# Changes to a minibinder against the PTS system fructose-specific IIA component

The target is the PTS system fructose-specific IIA component from Sinobaca.

Target sequence: MMQKEKLDLKELMNEHTINLHSRADSKMEVLKEMVSKLESIGSVSDASSFLKDVYAREKEGFTGIGSSIAIPHGKSESVIKNTIMIYRTNQPIEWETLDDLPVRVIILLAVKIEDQNNLHLKMLASIAGSLADEARCERITKVESKQKLIQILEQNEEGEDQ

Starting binder sequence: MSLLQRFLERFADIAIVLFRFFRDFADRFGEDFSIDDFVDDFTNAFARSMDYDGDDDFDDDDYEDARRYLREQFEKAEKEIEEEKEQ

A model of the two together, with the target as the first chain:
């Protein structure tokens, strides 16, 4: 009956994990900013170690999904709390992407090793569902409210705001 | 070039990025990796996204077609990953 299962992202992201005005102008710079922030809020115990994990994953394949969005990710013992961090940069930055265009929105996934995969898999599948709509991706690059950004990703389309 | 097929293809591209992430982790620990779990969860998420549009045209045949397509994409990605390790 209820479609609004606990497919909410509030446990993984909030106003402290979102920055809509990053001045970073390169992949290296934005990832360092994001990982440093993860450490400062207690989600990651060792920023340097986690950043190396993220870099290693970037070498394995594209994390840019097109429409100006990249989803870099890391999984390591350094992750204390599962977190989705979202930075939007003021300027496009170079990234390996499916459409060979730069990105402006970086969605960094920090995943604990010990967690069961099924729970996180459902949440990540939901994010993929949200990002499949190019119009929604365009809204993400323009949105001015962190709360609206979360609503867009939750696929809650905020029935009042189309 | 249906709108449904276009959404499914983009959804699958994103899903493959996440699939490779989890597959790499499973390799590091030598654990079983369930393509069926990915297919189940991602097909259900895709169907839910189509339901959000209020599109009554998405039926059981569409669901099964999406499921088959996603399985094919995940299996292809896994094969590519294995080839990368052996090359």
């Amino acid at each position: 009956m209820m479609q609004k299962e606990k497919l909410d992202l509030k446990e993984l992201m909030n106003e402290h994990t979102i920055n809509l005005h990053s001045r970073a102008d390169s992949k290296m710079e934005v990832l360092k900013e994001m990982v440093s922030k993860l450490e400062s809020i207690g989600s990651v115990s060792d920023a340097s170690s986690f950043l190396k994990d993220v870099y290693a994953r970037e070498k394995e394949g594209f994390t840019g999904i097109g429409s100006s969005i990249a989803i870099p990710h890391g999984k390591s013992e350094s992750v204390i709390k599962n977190t989705i961090m979202i930075y939007r940069t003021n300027q496009p930055i170079e990234w390996e992407t499916l459409d060979d265009l730069p990105v402006r929105v970086i969605i960094l996934l920090a995943v604990k090793i010990e967690d069961q995969n099924n729970l996180h898999l459902k949440m990540l599948a939901s994010i993929a569902g949200s990002l499949a709509d190019e119009a929604r991706c365009e809204r993400i690059t323009k949105v001015e409210s962190k709360q609206k950004l979360i609503q867009i990703l939750e696929q809650n389309e905020e029935g009042e705001d189309q | 070039m249906s709108l449904l097929q276009r959404f499914l293809e983009r959804f699958a591209d994103i899903a493959i990025v996440l699939f490779r992430f989890f597959r790499d982790f499973a390799d590091r620990f030598g654990e079983d990796f369930s393509i069926d779990d990915f297919v189940d969860d991602f097909t259900n998420a895709f169907a839910r996204s189509m339901d959000y549009d209020g599109d009554d045209d998405f039926d059981d045949d569409d669901y099964e077609d999406a499921r088959r397509y996603l399985r094919e994409q995940f299996e292809k990605a896994e094969k590519e990953i294995e080839e990368e390790k052996e090359q």

All structures and outcomes described here come from computation, and none has been measured experimentally.

## R10Q, F11Q, V17F and R20M

In the starting design, Arg10 hydrogen-bonds to target Ser67 and the backbone of Ile65 and Leu131, while Phe11 lies against target Ala128, Gly129 and Ala132. Val17 and Arg20 make only glancing contacts. With all four changed, predicted binding is greatly reduced.

The binder adopts a different pose. Phe17 meets target Phe62, Ile65 and Leu98, but Gln11 only grazes the surface, and Gln10 and Met20 have no lasting partner. Losing the arginine's bonds and the ring's packing together may explain the result.

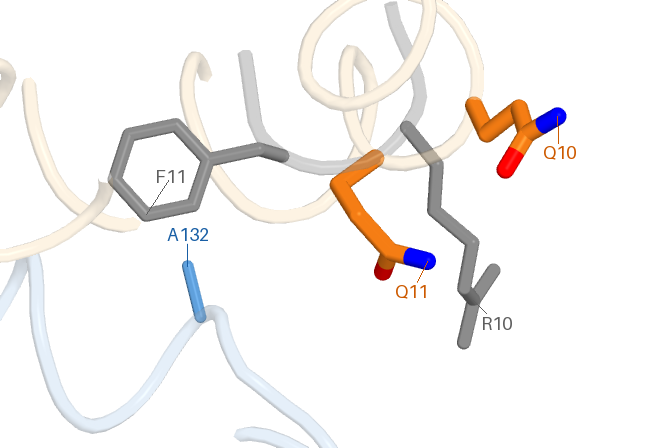
R10Q and F11Q near target Ala132, overlaid in the new pose, with old side chains gray, new ones orange and target residues blue. These views use one predicted model apiece and draw its polar contacts as dashes; a bond that most other predictions lack is treated as absent in the text.

## F11D, R20V, F21M and F42R

Besides Phe11 and Arg20, this mutant replaces Phe21, which contacts target Arg57, His73, Gly74, Lys75 and Val111, and Phe42, which rests on target Leu121 and Ala125. It scores far below the running best, still the starting design.

No reliable pose emerges. Placing charges against two nonpolar patches is a plausible cause, since burying a charge strips it of water.

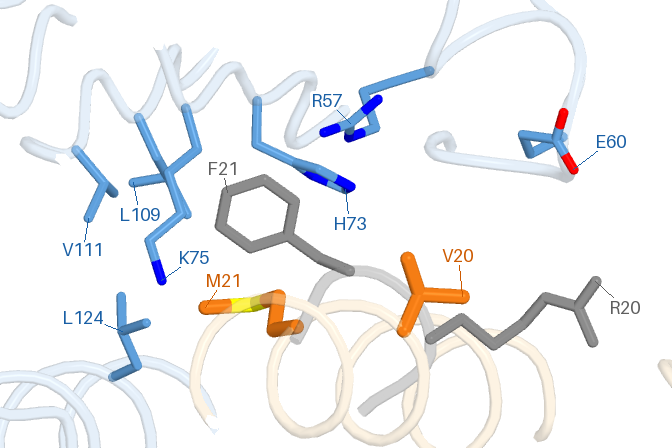
F21M and R20V, overlaid on the earlier pose, with target Arg57, Glu60, His73 and Val111.

## F11G and F21Y

Here Phe11 gives up its ring over target Gly129, and Phe21, beside target His73, gains a hydroxyl. The mutant is expected to be a much weaker binder.

Tyr21 hydrogen-bonds to target His73 and the Ile71 backbone, but the pose shifts and binder Ile14 leaves target Ala128 and Leu131. Glycine offers almost no packing and may also loosen the first helix.

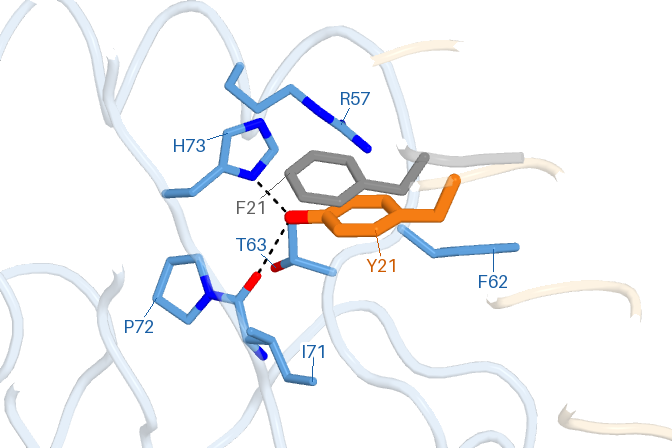
F21Y, overlaid in the new pose, with target Arg57, Thr63, Ile71 and His73.

## F42N and D51I

Both changes fall in the second helix, where Phe42 covers target Leu121 and Ala125 and Asp51 skims target Gln3. Predicted binding is sharply reduced.

Neither new residue makes much contact, and the binder shifts, breaking the bonds from its Arg10 to target Ser67 and Leu131. A small polar amide probably suits the nonpolar patch poorly.

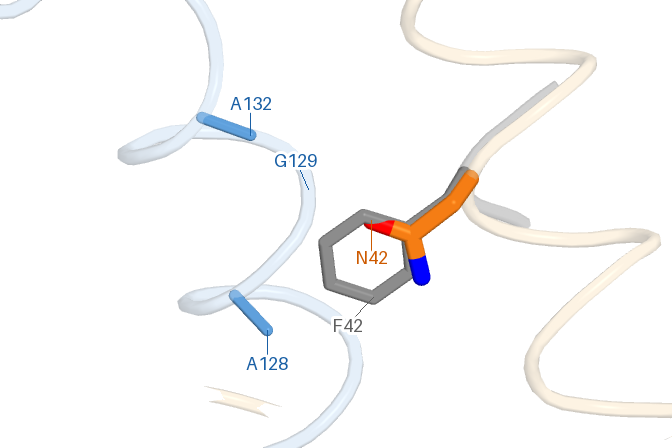
F42N, overlaid in the new pose, with target Ala128, Gly129 and Ala132.

## R10Q and F25W

Glutamine replaces Arg10, the partner of target Ser67, and tryptophan replaces Phe25, which leans on target Lys75 and Ile113. The pair scores far below the running best.

The binder cannot be placed with confidence. Glutamine may be too short to reproduce the arginine's hydrogen bonds, although the bulkier indole could also interfere.

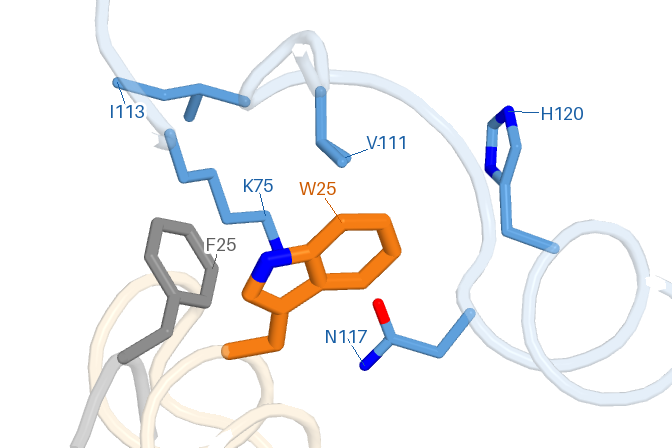
F25W, overlaid on the earlier pose, with target Lys75, Val111 and Ile113.

## D24E and R28H

These two binder positions face target Arg57: Asp24 forms a salt bridge with it, whereas Arg28 brings a like charge close. Predicted binding is reduced.

Glu24 scarcely reaches target Arg57, and His28 has no stable contact. Losing the bridge may outweigh any relief of repulsion, as keeping a charge does not ensure keeping its geometry.

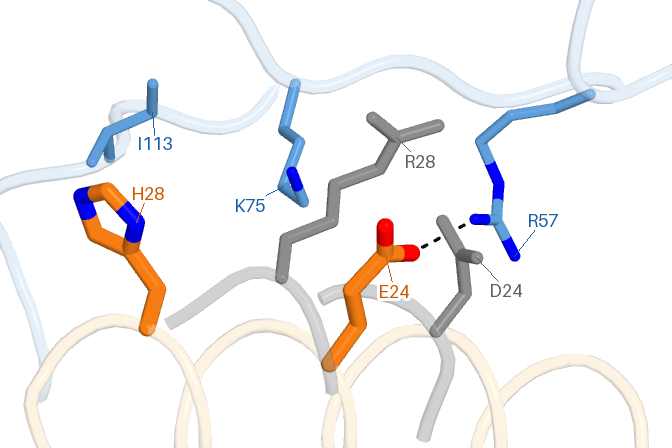
D24E and R28H with target Arg57, Lys75 and Ile113.

## F11D and L18I

This mutant alters Phe11, over target Ala128, Gly129 and Ala132, and Leu18, against target Leu124. It is expected to be a far weaker binder.

Its pose is uncertain. A carboxylate is probably a poor match for those small nonpolar residues, though branching at position 18 may add to the cost.

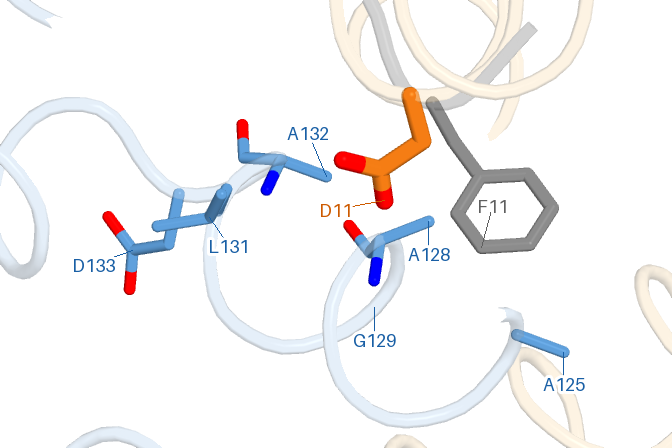
F11D, overlaid on the earlier pose, with target Ala128, Gly129 and Ala132.

## F22N and F42V

Two rings facing one target helix are replaced: Phe22, at target Leu124, and Phe42, at target Leu121 and Ala125. The mutant scores below the running best.

Asn22 hydrogen-bonds to target His120, but Val42 only brushes target Ala125, and binder Asp41 loses its salt bridge to target Lys122. The new bond apparently cannot repay these losses.

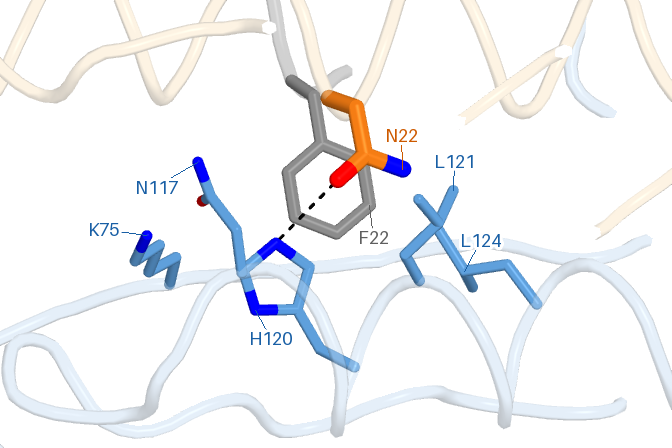
F22N with target His120, Leu121 and Leu124.

## R10S and F42H

Serine takes the place of Arg10, which bonds to the target backbone, and histidine that of Phe42, next to target Leu121. Predicted binding is greatly reduced.

No dependable pose is found. Serine presumably lacks the reach of arginine, and histidine brings polarity to a nonpolar site.

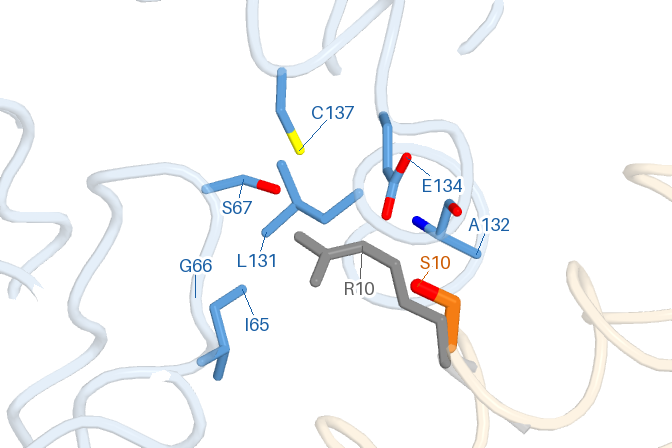
R10S, overlaid on the earlier pose, with target Ile65, Ser67 and Leu131.

## F11N and F22H

Polar side chains replace Phe11, over target Gly129, and Phe22, against target Leu124. The result scores far below the running best.

Again the placement is unreliable. Loss of hydrophobic packing is a reasonable inference, but the two effects cannot be separated.

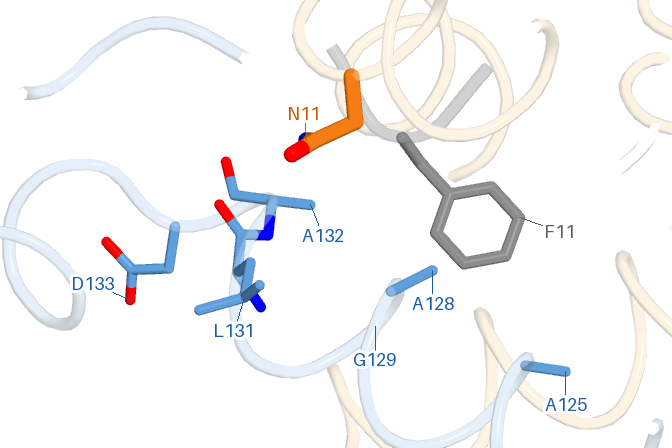
F11N, overlaid on the earlier pose, with target Ala128, Gly129 and Ala132.

## F21L and R28F

Phe21, on the target strands around His73 and Val111, becomes leucine, and Arg28, near target Arg57, becomes phenylalanine. A much weaker binder is expected.

There is no trustworthy pose, so contacts do not explain the result or single out either change.

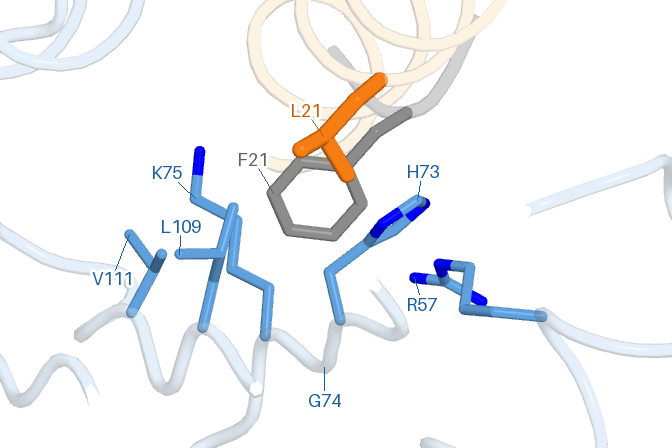
F21L, overlaid on the earlier pose, with target Arg57, His73 and Val111.

## F7M and G54Y

This mutant changes Phe7, which lies against target Asp133, and Gly54, a loop residue with no regular target contact. Predicted binding is improved, and both changes pass into the new running best.

Met7 keeps the contact with target Asp133, which Tyr54 now touches lightly. Flexible methionine may fit this polar edge more easily, or tyrosine may extend it, but the contacts differ too little to decide.

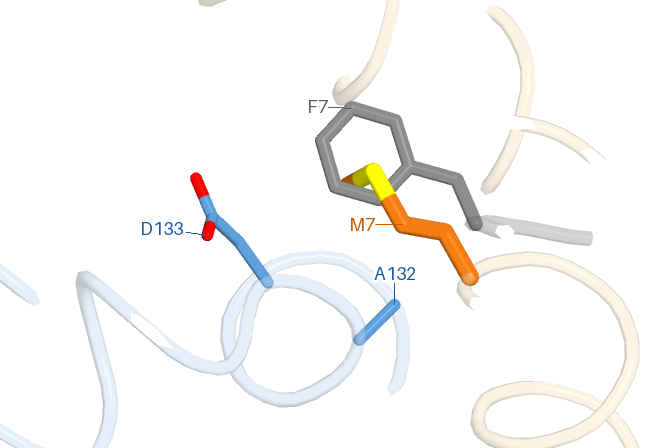
F7M with target Ala132 and Asp133.

## R28L, D41E, F42W and S49M

In the running best, Arg28 and Asp41 form salt bridges with target Asp53 and Lys122, respectively. Phe42 covers target Leu121 and Ala125, and Ser49 hydrogen-bonds to target Gln155 and the Gly129 backbone. With all four replaced, the mutant scores below that design.

Leu28 meets target Ile113, Glu41 keeps the bridge, and Trp42 spreads onto target Leu124 and Ala128. The extra packing may fail to offset the polar bonds lost at binder positions 28 and 49.

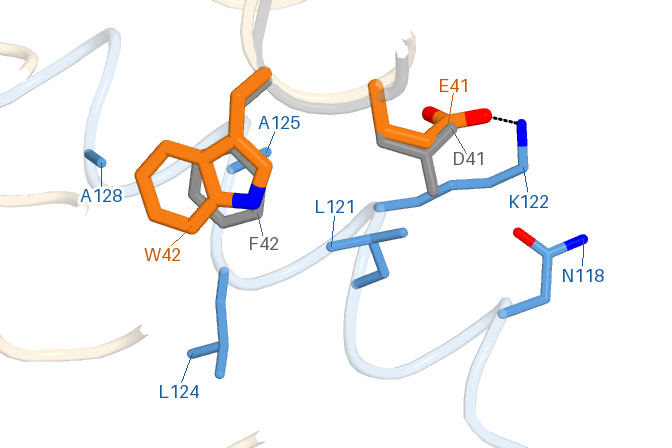
F42W and D41E with target Leu121, Lys122, Leu124, Ala125 and Ala128.

## F21D and F42L

Aspartate replaces Phe21, which contacts target His73, Gly74, Lys75 and Val111, and leucine replaces Phe42 at target Leu121 and Ala125. Predicted binding is essentially unchanged, and neither change is kept.

Asp21 sits near the like charge of target Glu60, and Leu42 hardly reaches target Ala125. New contacts may compensate, including binder Leu18 with target Ile71 and binder Arg20 with the target Glu60 backbone. Neither ring appears indispensable in this setting.

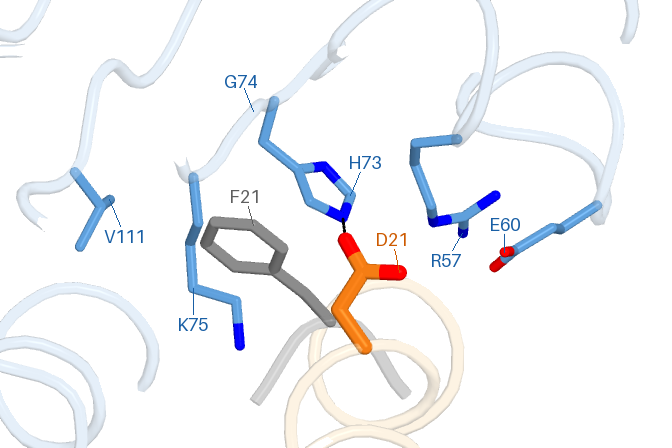
F21D with target Arg57, Glu60, His73 and Lys75.

## F21A, D41L, S49Y and D53N

Along with Phe21 on the target strands, this mutant changes Asp41, paired with target Lys122, and Ser49, bonded to target Gly129 and Gln155. It also changes binder Asp53, which bridges to target Arg136 but lies near target Asp133. It scores above the running best and succeeds it, carrying all four changes forward.

Ala21 still touches target His73, and Leu41 rests against target Asn118, Leu121 and Lys122. Tyr49 covers target Gly129 and Ser130 and hydrogen-bonds to target Asp133 and Arg136. Asn53 bonds to that same arginine without the former charge repulsion. Broader packing combined with polar bonding probably helps, though no single change can be credited.

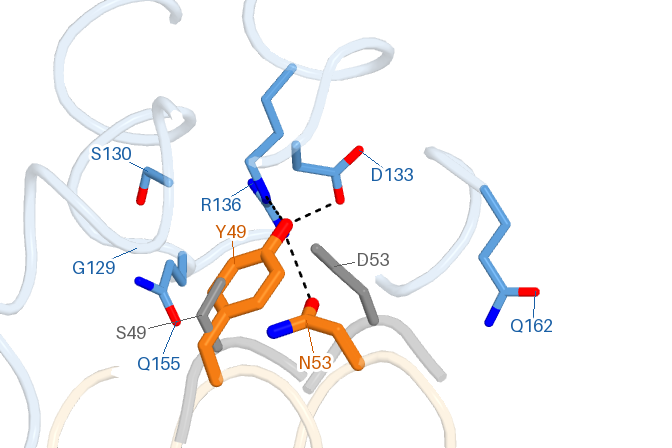
S49Y and D53N with target Gly129, Ser130, Asp133, Arg136 and Gln155.

## F22I and Y49K

Phe22 now contacts target Val111, Leu121 and Leu124, while Tyr49 bonds to target Asp133 and Arg136. When both are replaced, predicted binding is greatly reduced.

Ile22 retains only target Leu124. Lys49 hydrogen-bonds to target Ser130 and the Gln155 backbone, but places a positive charge near target Arg136. Thinner packing, repulsion and loss of the tyrosine's bonds could all contribute.

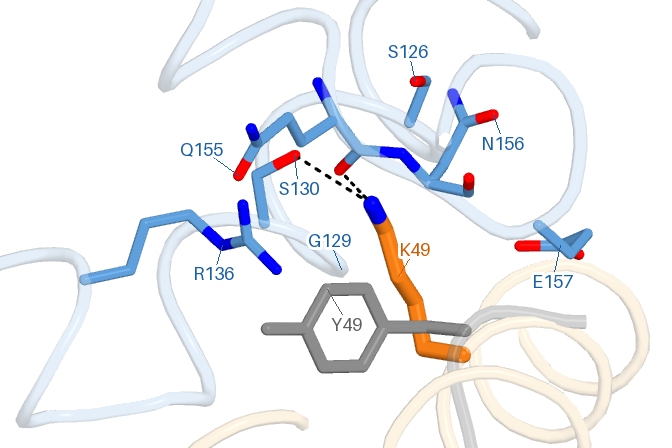
Y49K with target Gly129, Ser130, Arg136 and Gln155.

## Y52E and K79R

Neither Tyr52, in the binder's second helix, nor Lys79, in its third, has a persistent target contact in the running best. Changing them leaves predicted binding about unchanged, and the running best is retained.

Glu52 just grazes target Gln155 and Arg79 finds no steady partner, consistent with both lying outside the core interface.

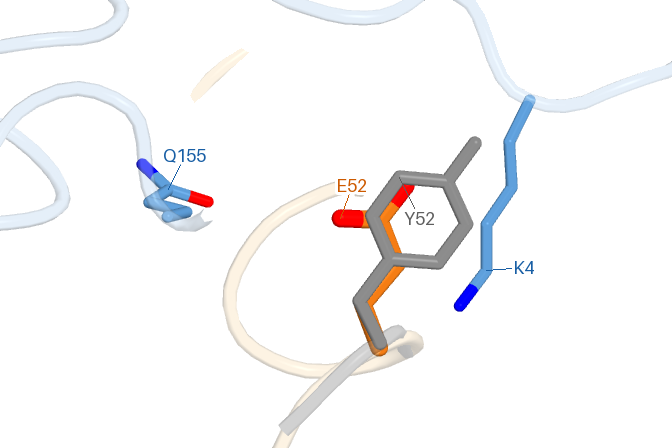
Y52E with target Lys4 and Gln155.

## The resulting design and what the predictions favor

The overall best design carries F7M, F21A, D41L, S49Y, D53N and G54Y. It has a confidently modelled interface and is expected to be a much stronger binder than the starting design.

Final binder sequence: MSLLQRMLERFADIAIVLFRAFRDFADRFGEDFSIDDFVDLFTNAFARYMDYNYDDDFDDDDYEDARRYLREQFEKAEKEIEEEKEQ

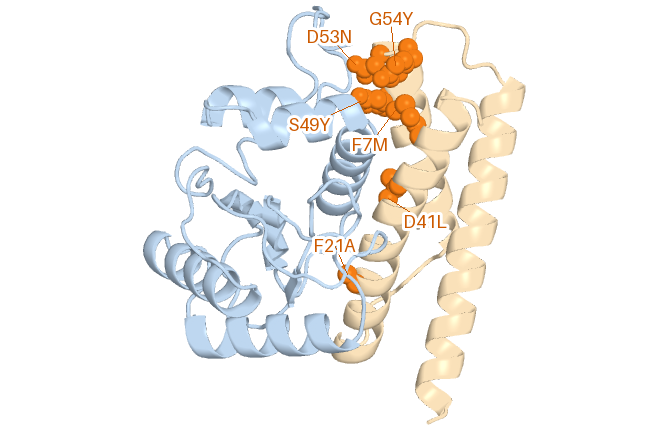
The final complex, with the target pale blue, the binder pale orange and side chains that differ from the start as orange spheres.

Because every mutant combines changes, preferences at single positions remain inferences. On the binder's first helix, the predictions favor arginine at 10 to reach target Ser67 and nearby backbone, phenylalanine at 11 over target Ala128, Gly129 and Ala132, and phenylalanine at 22 against target Val111, Leu121 and Leu124. They also favor keeping Asp24 paired with target Arg57 and Arg28 with target Asp53. Position 21 can be as small as alanine.

On the second helix, they favor hydrophobic side chains at 41 and 42 around target Leu121, with tyrosine at 49 and a neutral amide at 53 facing target Asp133 and Arg136. Binder Met7 and Tyr54 complete that edge, the tyrosine hydrogen-bonding to target Asp133 in the final model.

The predictions disfavor shortening Arg10, putting glycine at 11, placing polar residues at 11, 22 or 42, and introducing a positive charge at 49. Added bulk appears most useful where it also preserves or supplies polar bonds.